A minibinder against hydrogenase maturation factor HypA

The target is HypA from Streptosporangiales: MHELGIAGAVLRAVERRAAGRRVRRARVRAGALLHISGPALNQAFVSVSDGTVADGAHLDVVIEPARLGCRSCGRTTTSDRMLAICPGCGGTHIDLQSGDGLVLESVQFVEAERKVENEPST

The starting design is a 77-residue minibinder: GPPERNPDYIPYGGEFQNLLREAFPDLAVELFLARRALRRGEREVRLSPEERERLRRMLVEEPNLPFREAYRRFFEQ

The two are predicted to dock like this:
Amino acid sequence: MHELGIAGAVLRAVERRAAGRRVRRARVRAGALLHISGPALNQAFVSVSDGTVADGAHLDVVIEPARLGCRSCGRTTTSDRMLAICPGCGGTHIDLQSGDGLVLESVQFVEAERKVENEPST
Amino acid sequence: GPPERNPDYIPYGGEFQNLLREAFPDLAVELFLARRALRRGEREVRLSPEERERLRRMLVEEPNLPFREAYRRFFEQ
């Protein structure tokens, strides 16, 4: 159910960027710590985008793993969950560097392809 | 002018925006507090309801405020 709210926020961001243009494709990068199902978010996006400029658009959902920096040894670990202990040194002071975000990464428009023809030279 | 461009590619190379603070402010607060706890080696961070609401408002009203600056403003001032 929370994927529906996420899909709504994604659609609003897509609409802001589209500025009335038809959308072919969008990519969202979602942190692994959000525990978002890519398929569920896709289904929710189809539902909320019906009748909008993003109607029929393909939504790519990329899950970004967490990056955890140890303050004791400086190592960076990637993980699909929060780790309270550095696996390299056992340190307990961890900086979360990524994996908790929800970001509209890119949008591709349908209308861009209608401008592909160059004027003839000569 | 710029190098040749393929008109079939996405016309801008990624727009980064933290949509979580807009979509799920309470989850954004929970993840923010979890980051604080991890940084300090603590199990959890307890806030009064008033403190929690102040944090929630800060994150919603400044969605692009980076964690370290928000952390400094909330916990160190």
């Amino acid at each position: 159910m929370h994927e529906l709210g996420i899909a709504g926020a994604v659609l609003r961001a897509v609409e802001r960027r589209a500025a009335g243009r038809r959308v072919r494709r969008a990519r969202v990068r979602a942190g692994a710590l959000l525990h978002i199902s890519g398929p569920a978010l896709n289904q929710a996006f189809v539902s909320v985008s019906d009748g909008t400029v993003a109607d029929g658009a393909h939504l790519d959902v990329v899950i970004e793993p967490a990056r955890l920096g140890c303050r004791s040894c400086g190592r960076t670990t990637t993980s699909d969950r929060m780790l309270a202990i550095c696996p390299g040194c056992g340190g307990t002071h961890i900086d979360l560097q990524s994996g908790d975000g929800l970001v509209l990464e890119s949008v591709q428009f349908v209308e861009a392809e209608r401008k592909v023809e160059n004027e003839p030279s000569t | 002018g710029p190098p040749e461009r393929n008109p079939d590619y996405i016309p801008y190379g990624g727009e980064f925006q933290n949509l979580l603070r807009e979509a799920f402010p309470d989850l954004a607060v929970e993840l923010f507090l979890a980051r604080r706890a991890l940084r300090r080696g603590e199990r959890e961070v307890r806030l009064s309801p008033e403190e929690r609401e102040r944090l929630r408002r800060m994150l919603v009203e400044e969605p692009n405020l980076p964690f370290r600056e928000a952390y400094r403003r909330f916990f160190e001032q």

The site has two main parts. The binder's first helix and nearby loops meet a helical face of the target, where I6, V10 and A13 join L34 and L102 in a nonpolar patch bordered by R12, R16 and R17. The second helix lies against target M82, A84, I94 and L96, near the charged R71, D95 and D100. All structures and binding effects described here are computed, and none is measured. Each step alters the parent sequence, meaning the best design so far.

The first step is Y12V/L19K/R35I/L38Y. Binder Y12 hydrogen-bonds to target R17, and L19 rests on target V10, A13 and L102. In the second helix, R35 forms a salt bridge with target D100, and L38 nestles among target M82, A84 and I94. Predicted affinity falls sharply, and the variant cannot be placed reliably on the target. Burying a lysine, losing a salt bridge and crowding a leucine site are all plausible causes, but their effects cannot be separated.

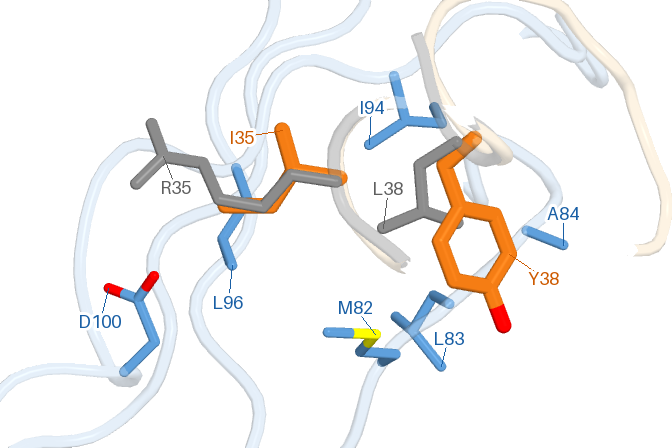
L38Y and R35I are overlaid on the parent pose near target M82, I94, L96 and D100, with old side chains gray, new ones orange and target residues blue. Throughout, dashed lines are the polar contacts of just the one model drawn; the text follows the consensus of the predictions, so the two can differ.

L31T changes a second-helix leucine that only grazes target L34, M82 and D100. The replacement is predicted to be strongly deleterious, leaving no dependable binding mode. Such light contacts do not explain the loss. Threonine, being polar and branched close to the backbone, may unsettle the helix or its packing.

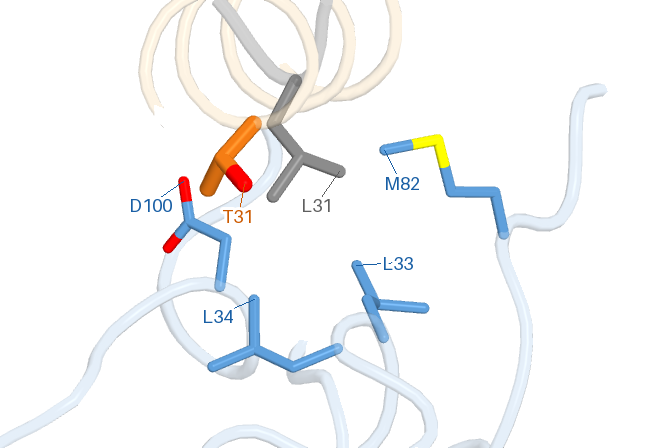
L31T is shown on the parent pose beside target L33, L34, M82 and D100.

In the first helix, E22A removes a glutamate that pairs with target R12 and R16. The variant is predicted to bind far more weakly, and its position becomes uncertain. Alanine suits a helix well, so the likely cause is the loss of a negative charge facing these arginines.

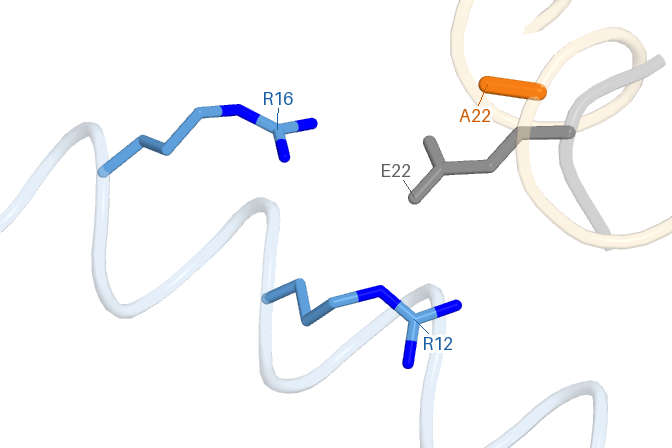
E22A is shown on the parent pose opposite target R12 and R16.

Y12V is now made alone, at the loop tyrosine that leans on and hydrogen-bonds to target R17. It is predicted to stabilize the complex and enters the parent sequence. The valine touches target R17, L104 and E105 and makes a backbone hydrogen bond with E105. Binder N18 also gains a bond to the backbone of target L102, and binder L19 reaches target A9. The smaller side chain probably lets the loop settle against the target's strand.

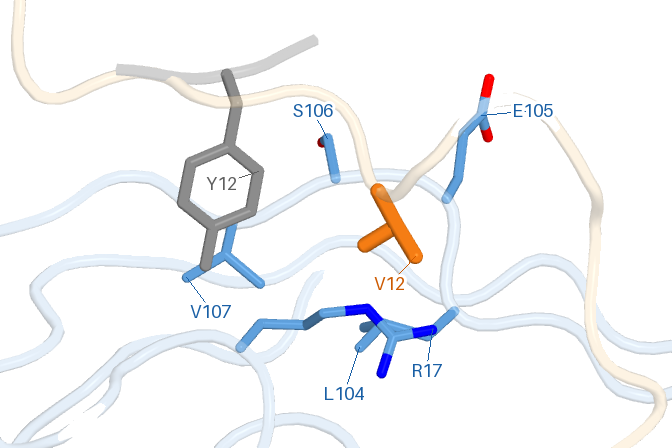
Y12V appears in the new pose with target R17, L104 and E105, the old binder overlaid.

Next comes Y9E/L27Y/R35Y/R40Q. Binder Y9 lies against target S106 and Q108, and L27 brushes target H2. Binder R35 engages target L96 and D100, while the backbone of R40 bonds to target H93. Predicted affinity drops steeply, with no clear placement for the variant. Loss of the R35 salt bridge is a reasonable suspect, though it is not tested alone.

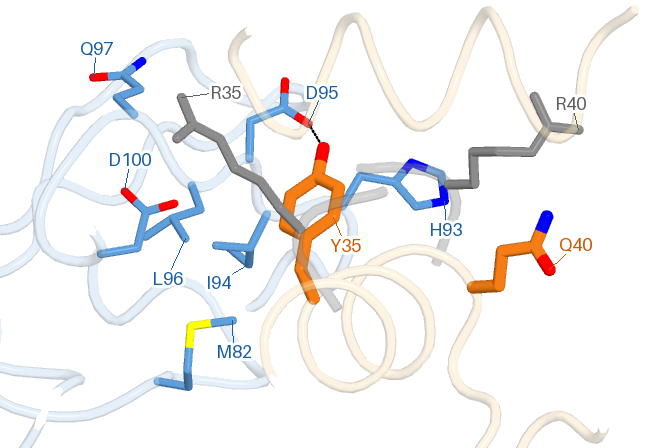
R35Y and R40Q are drawn with target H93, L96 and D100.

D8S/V12K/L19S/L20F alters D8, whose backbone pairs with target F109, and V12, beside target R17. It also changes L19 in the nonpolar patch and L20, which touches target L34. The set is predicted to destabilize the complex greatly, and no trustworthy arrangement emerges. Serine would leave the patch poorly covered, and lysine may be repelled by the target's arginine.

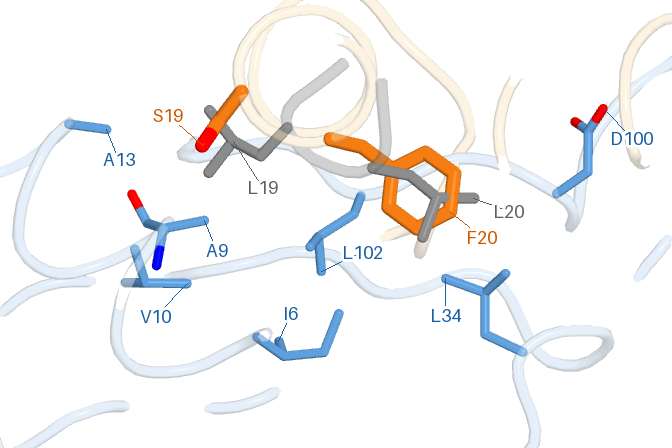
L19S and L20F are set on the parent pose near target V10, A13, L34 and L102.

In I10V/Q17R/L27Q/R56K, the original I10 touches target F109 and pairs with the backbone of target V107, while Q17 hydrogen-bonds to target R16. Binder L27 skims target H2, and R56 has no lasting contact. Predicted affinity rises, and all four replacements are carried forward. The binder shifts, so that its G1 backbone bonds to target Q108 and E111 and its P3 meets Q108. These gains may outweigh the apparent local costs: binder V10 loses steady contact, and binder R17 sits near the like charge of target R16. No single replacement can be credited.

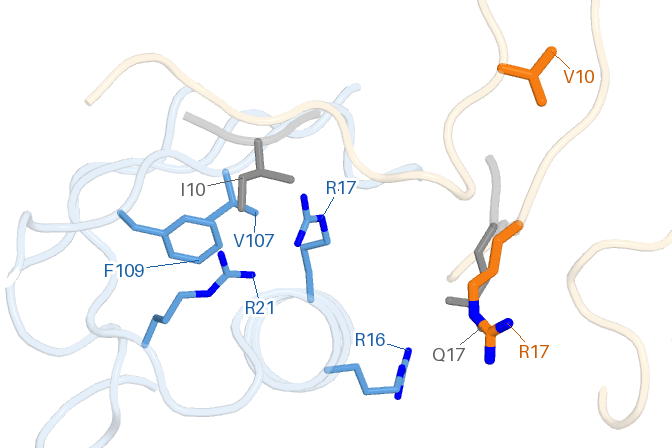
Q17R and I10V are drawn with target R16, R17, V107 and F109.

R17S/N18L/A23N/R35K replaces that new arginine along with binder N18, bonded to the backbone of target L102, A23, resting on target I6, and R35, held by target L96 and D100. Much weaker binding is predicted, without a settled geometry. Leucine cannot make a side-chain hydrogen bond, and asparagine brings polarity to a nonpolar contact. Lysine keeps the charge at position 35 but may not bridge both partners as arginine does.

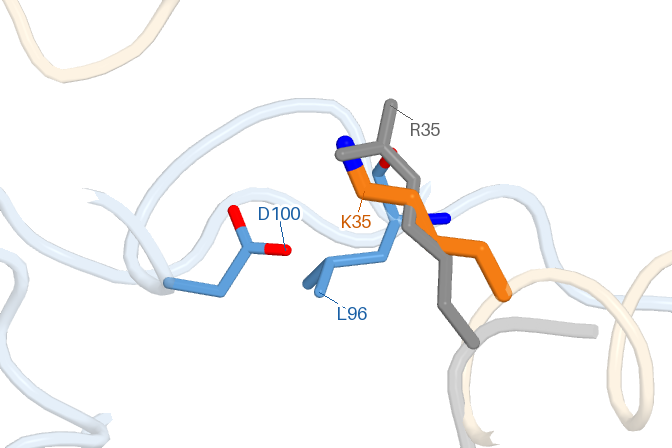
R35K is overlaid on the parent pose beside target L96 and D100.

N6T/P7W/V12H/N18M reworks the binder's opening loop. Here N6 bonds to the backbone of target L104 and E105, P7 touches target R17, V12 now only skirts target E64, and N18 bonds to target L102. The combination is predicted to be highly deleterious. The binder moves, its W7 meets target S106, and its T6 and M18 make only glancing contacts. Its G1 and P3 contacts also vanish. Losing the two asparagines' bonds to the target's strand may explain the slippage.

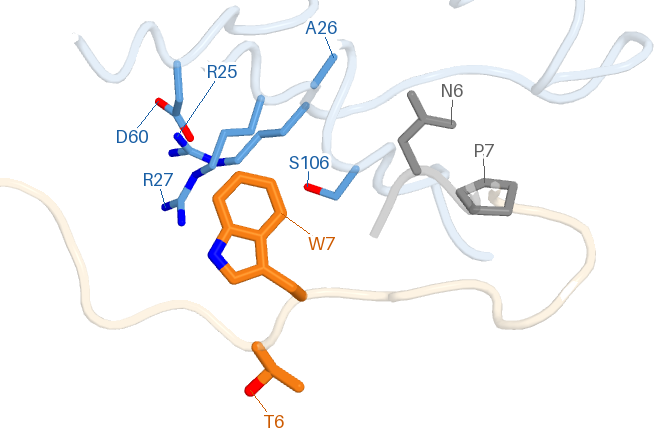
N6T and P7W appear in the new pose near target R25, R27 and S106, the old binder overlaid.

P3E/L19Y/E22Q/L38I spans the interface. Binder P3 touches target Q108, L19 and L38 occupy their nonpolar sites, and E22 pairs with target R12 and R16. There is a large fall in predicted affinity, and the new contacts cannot be assigned. Glutamine removes the charge at position 22, as alanine did, while tyrosine and isoleucine may fit the leucine sites poorly.

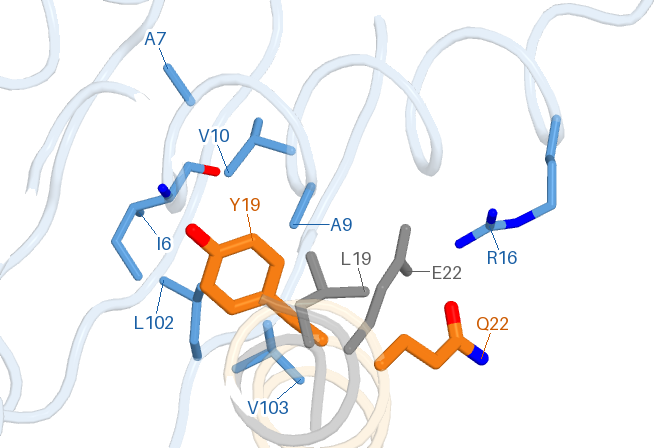
L19Y and E22Q are set on the parent pose near target A9, V10, R16 and L102.

G1N/P3N/L20D/L38V changes the two N-terminal residues that meet target Q108, plus L20 against target L34 and L38 against target M82, A84 and I94. This step is predicted to destabilize the complex severely, leaving its geometry unresolved. Aspartate is costly to bury against leucine, and valine probably reaches too little of the surface that L38 covers.

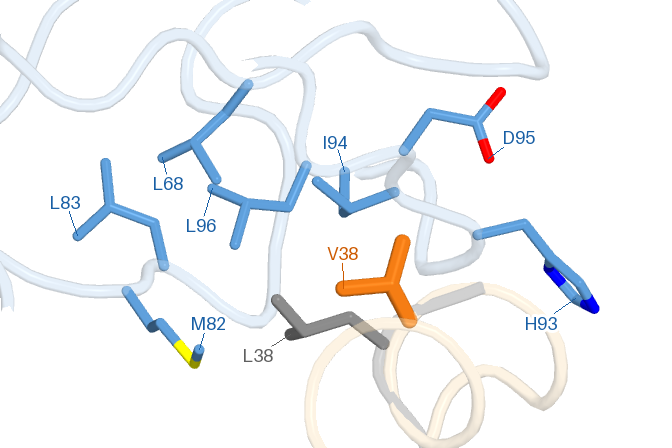
L38V is shown on the parent pose among target L68, M82, I94 and L96.

The following step is P3D/N6H/F16I/R39I. Binder P3, N6 and F16 contact target Q108, L104 and V103, respectively. Binder R39 pairs with target D95 but also lies close to target R71. The variant is predicted to bind much more weakly and has no well-defined position. Disturbed contacts along the target's strand are one possible cause.

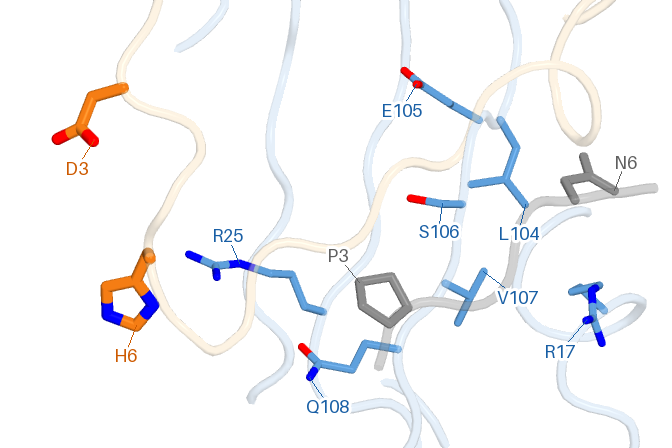
N6H and P3D are overlaid on the parent pose near target L104, E105 and Q108.

V10Y/F16P/R39S/N64S again changes F16, on target V103, and R39, between target R71 and D95. Binder V10 and N64 have no persistent contacts. The result is predicted to bind more tightly and becomes the parent sequence. Binder Y10 rests on target F109 and restores backbone pairing with target V107, while P16 still touches target V103. Binder S39 keeps the backbone bond to target I94, shedding both the salt bridge and the nearby like charge. Better strand pairing and less repulsion may together outweigh the losses, which include links from binder E4 and Y9 to target R17 and R29.

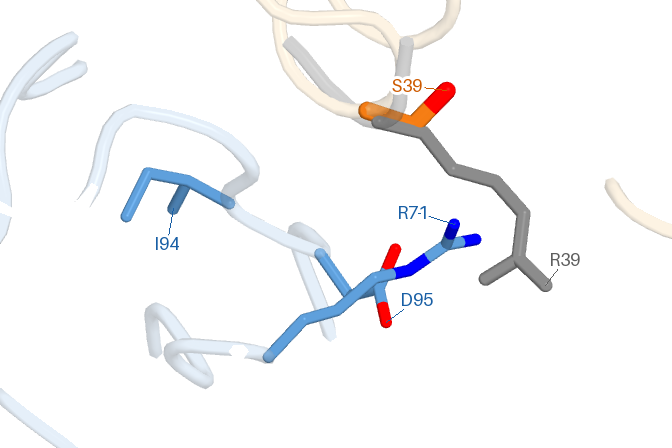
R39S is drawn with target R71, I94 and D95.

L31K returns to the leucine in light contact with target L33, L34, M82 and D100. Predicted affinity falls a long way. The lysine only brushes target L34 and D100, and binder E22, F24 and A34 lose their respective contacts with target R12, H2 and M82. Taken with L31T, this suggests that a nonpolar residue here helps seat both helices.

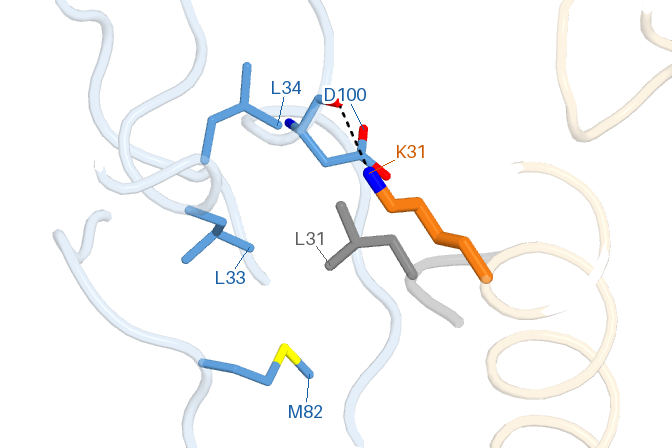
L31K is drawn with target L33, L34, M82 and D100.

G41V adds a side chain just after the second helix, where glycine makes faint contact with target T92 and H93. It is predicted to be very deleterious, and the binder finds no reliable placement. The contacts offer little explanation, but the turn may need a backbone shape that valine adopts poorly.

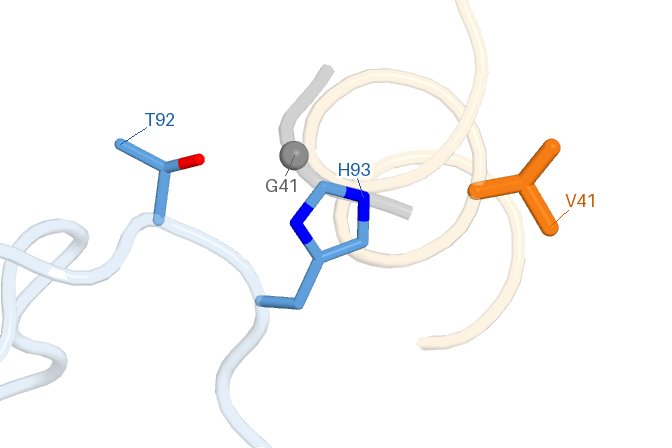
G41V is shown on the parent pose beside target T92 and H93.

In P16Y/F24N/Q27R/R36V, the original P16 touches target V103 and F24 covers target H2, G5 and I6. Binder Q27 grazes target L33 and L34, and R36 has no stable partner. The set is predicted to be roughly neutral, so the parent sequence is retained. Binder Y16 keeps the V103 contact and N24 disengages, while R27 bonds to the backbone of target L33 and binder L31 settles against target L34. Gains and losses may cancel.

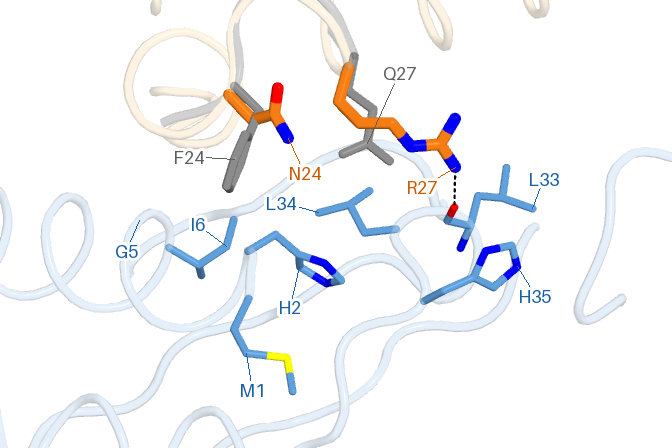
F24N and Q27R are drawn with target H2, G5, I6, L33 and L34.

The best design combines Y12V, I10V/Q17R/L27Q/R56K and V10Y/F16P/R39S/N64S. Its interface is modelled with confidence, and it is predicted to bind far more tightly than the starting design: GPPERNPDYYPVGGEPRNLLREAFPDQAVELFLARRALSRGEREVRLSPEERERLKRMLVEEPSLPFREAYRRFFEQ

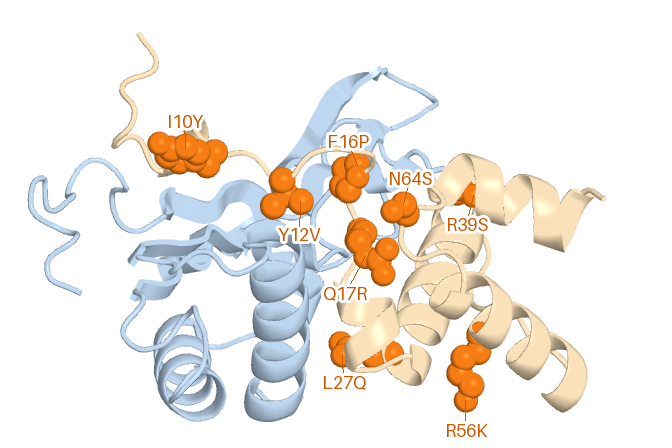
The final complex shows the target in pale blue and the binder in pale orange, with side chains that differ from the start as orange spheres.

The predictions favor a binder that covers both nonpolar areas, with L19 and L20 on the first and A34 and L38 around target M82. Beside them, they favor an acidic residue at binder position 22, facing the target's arginines, and an arginine at 35, reaching target L96 and D100. Along the target strand from L102 to F109, the preferred design offers backbone pairing from Y10 and a compact V12, plus a hydrogen bond from N18. Single replacements support binder V12, E22, L31 and G41, whereas the other preferences rest on contacts and grouped changes. Binder positions 16 and 27 appear more tolerant, and position 39 can do without its salt bridge. The changes to avoid, by these predictions, are polar residues at 19, 20 or 31, a reshaped side chain at 38, loss of the charge at 22, and a branched residue in place of G41.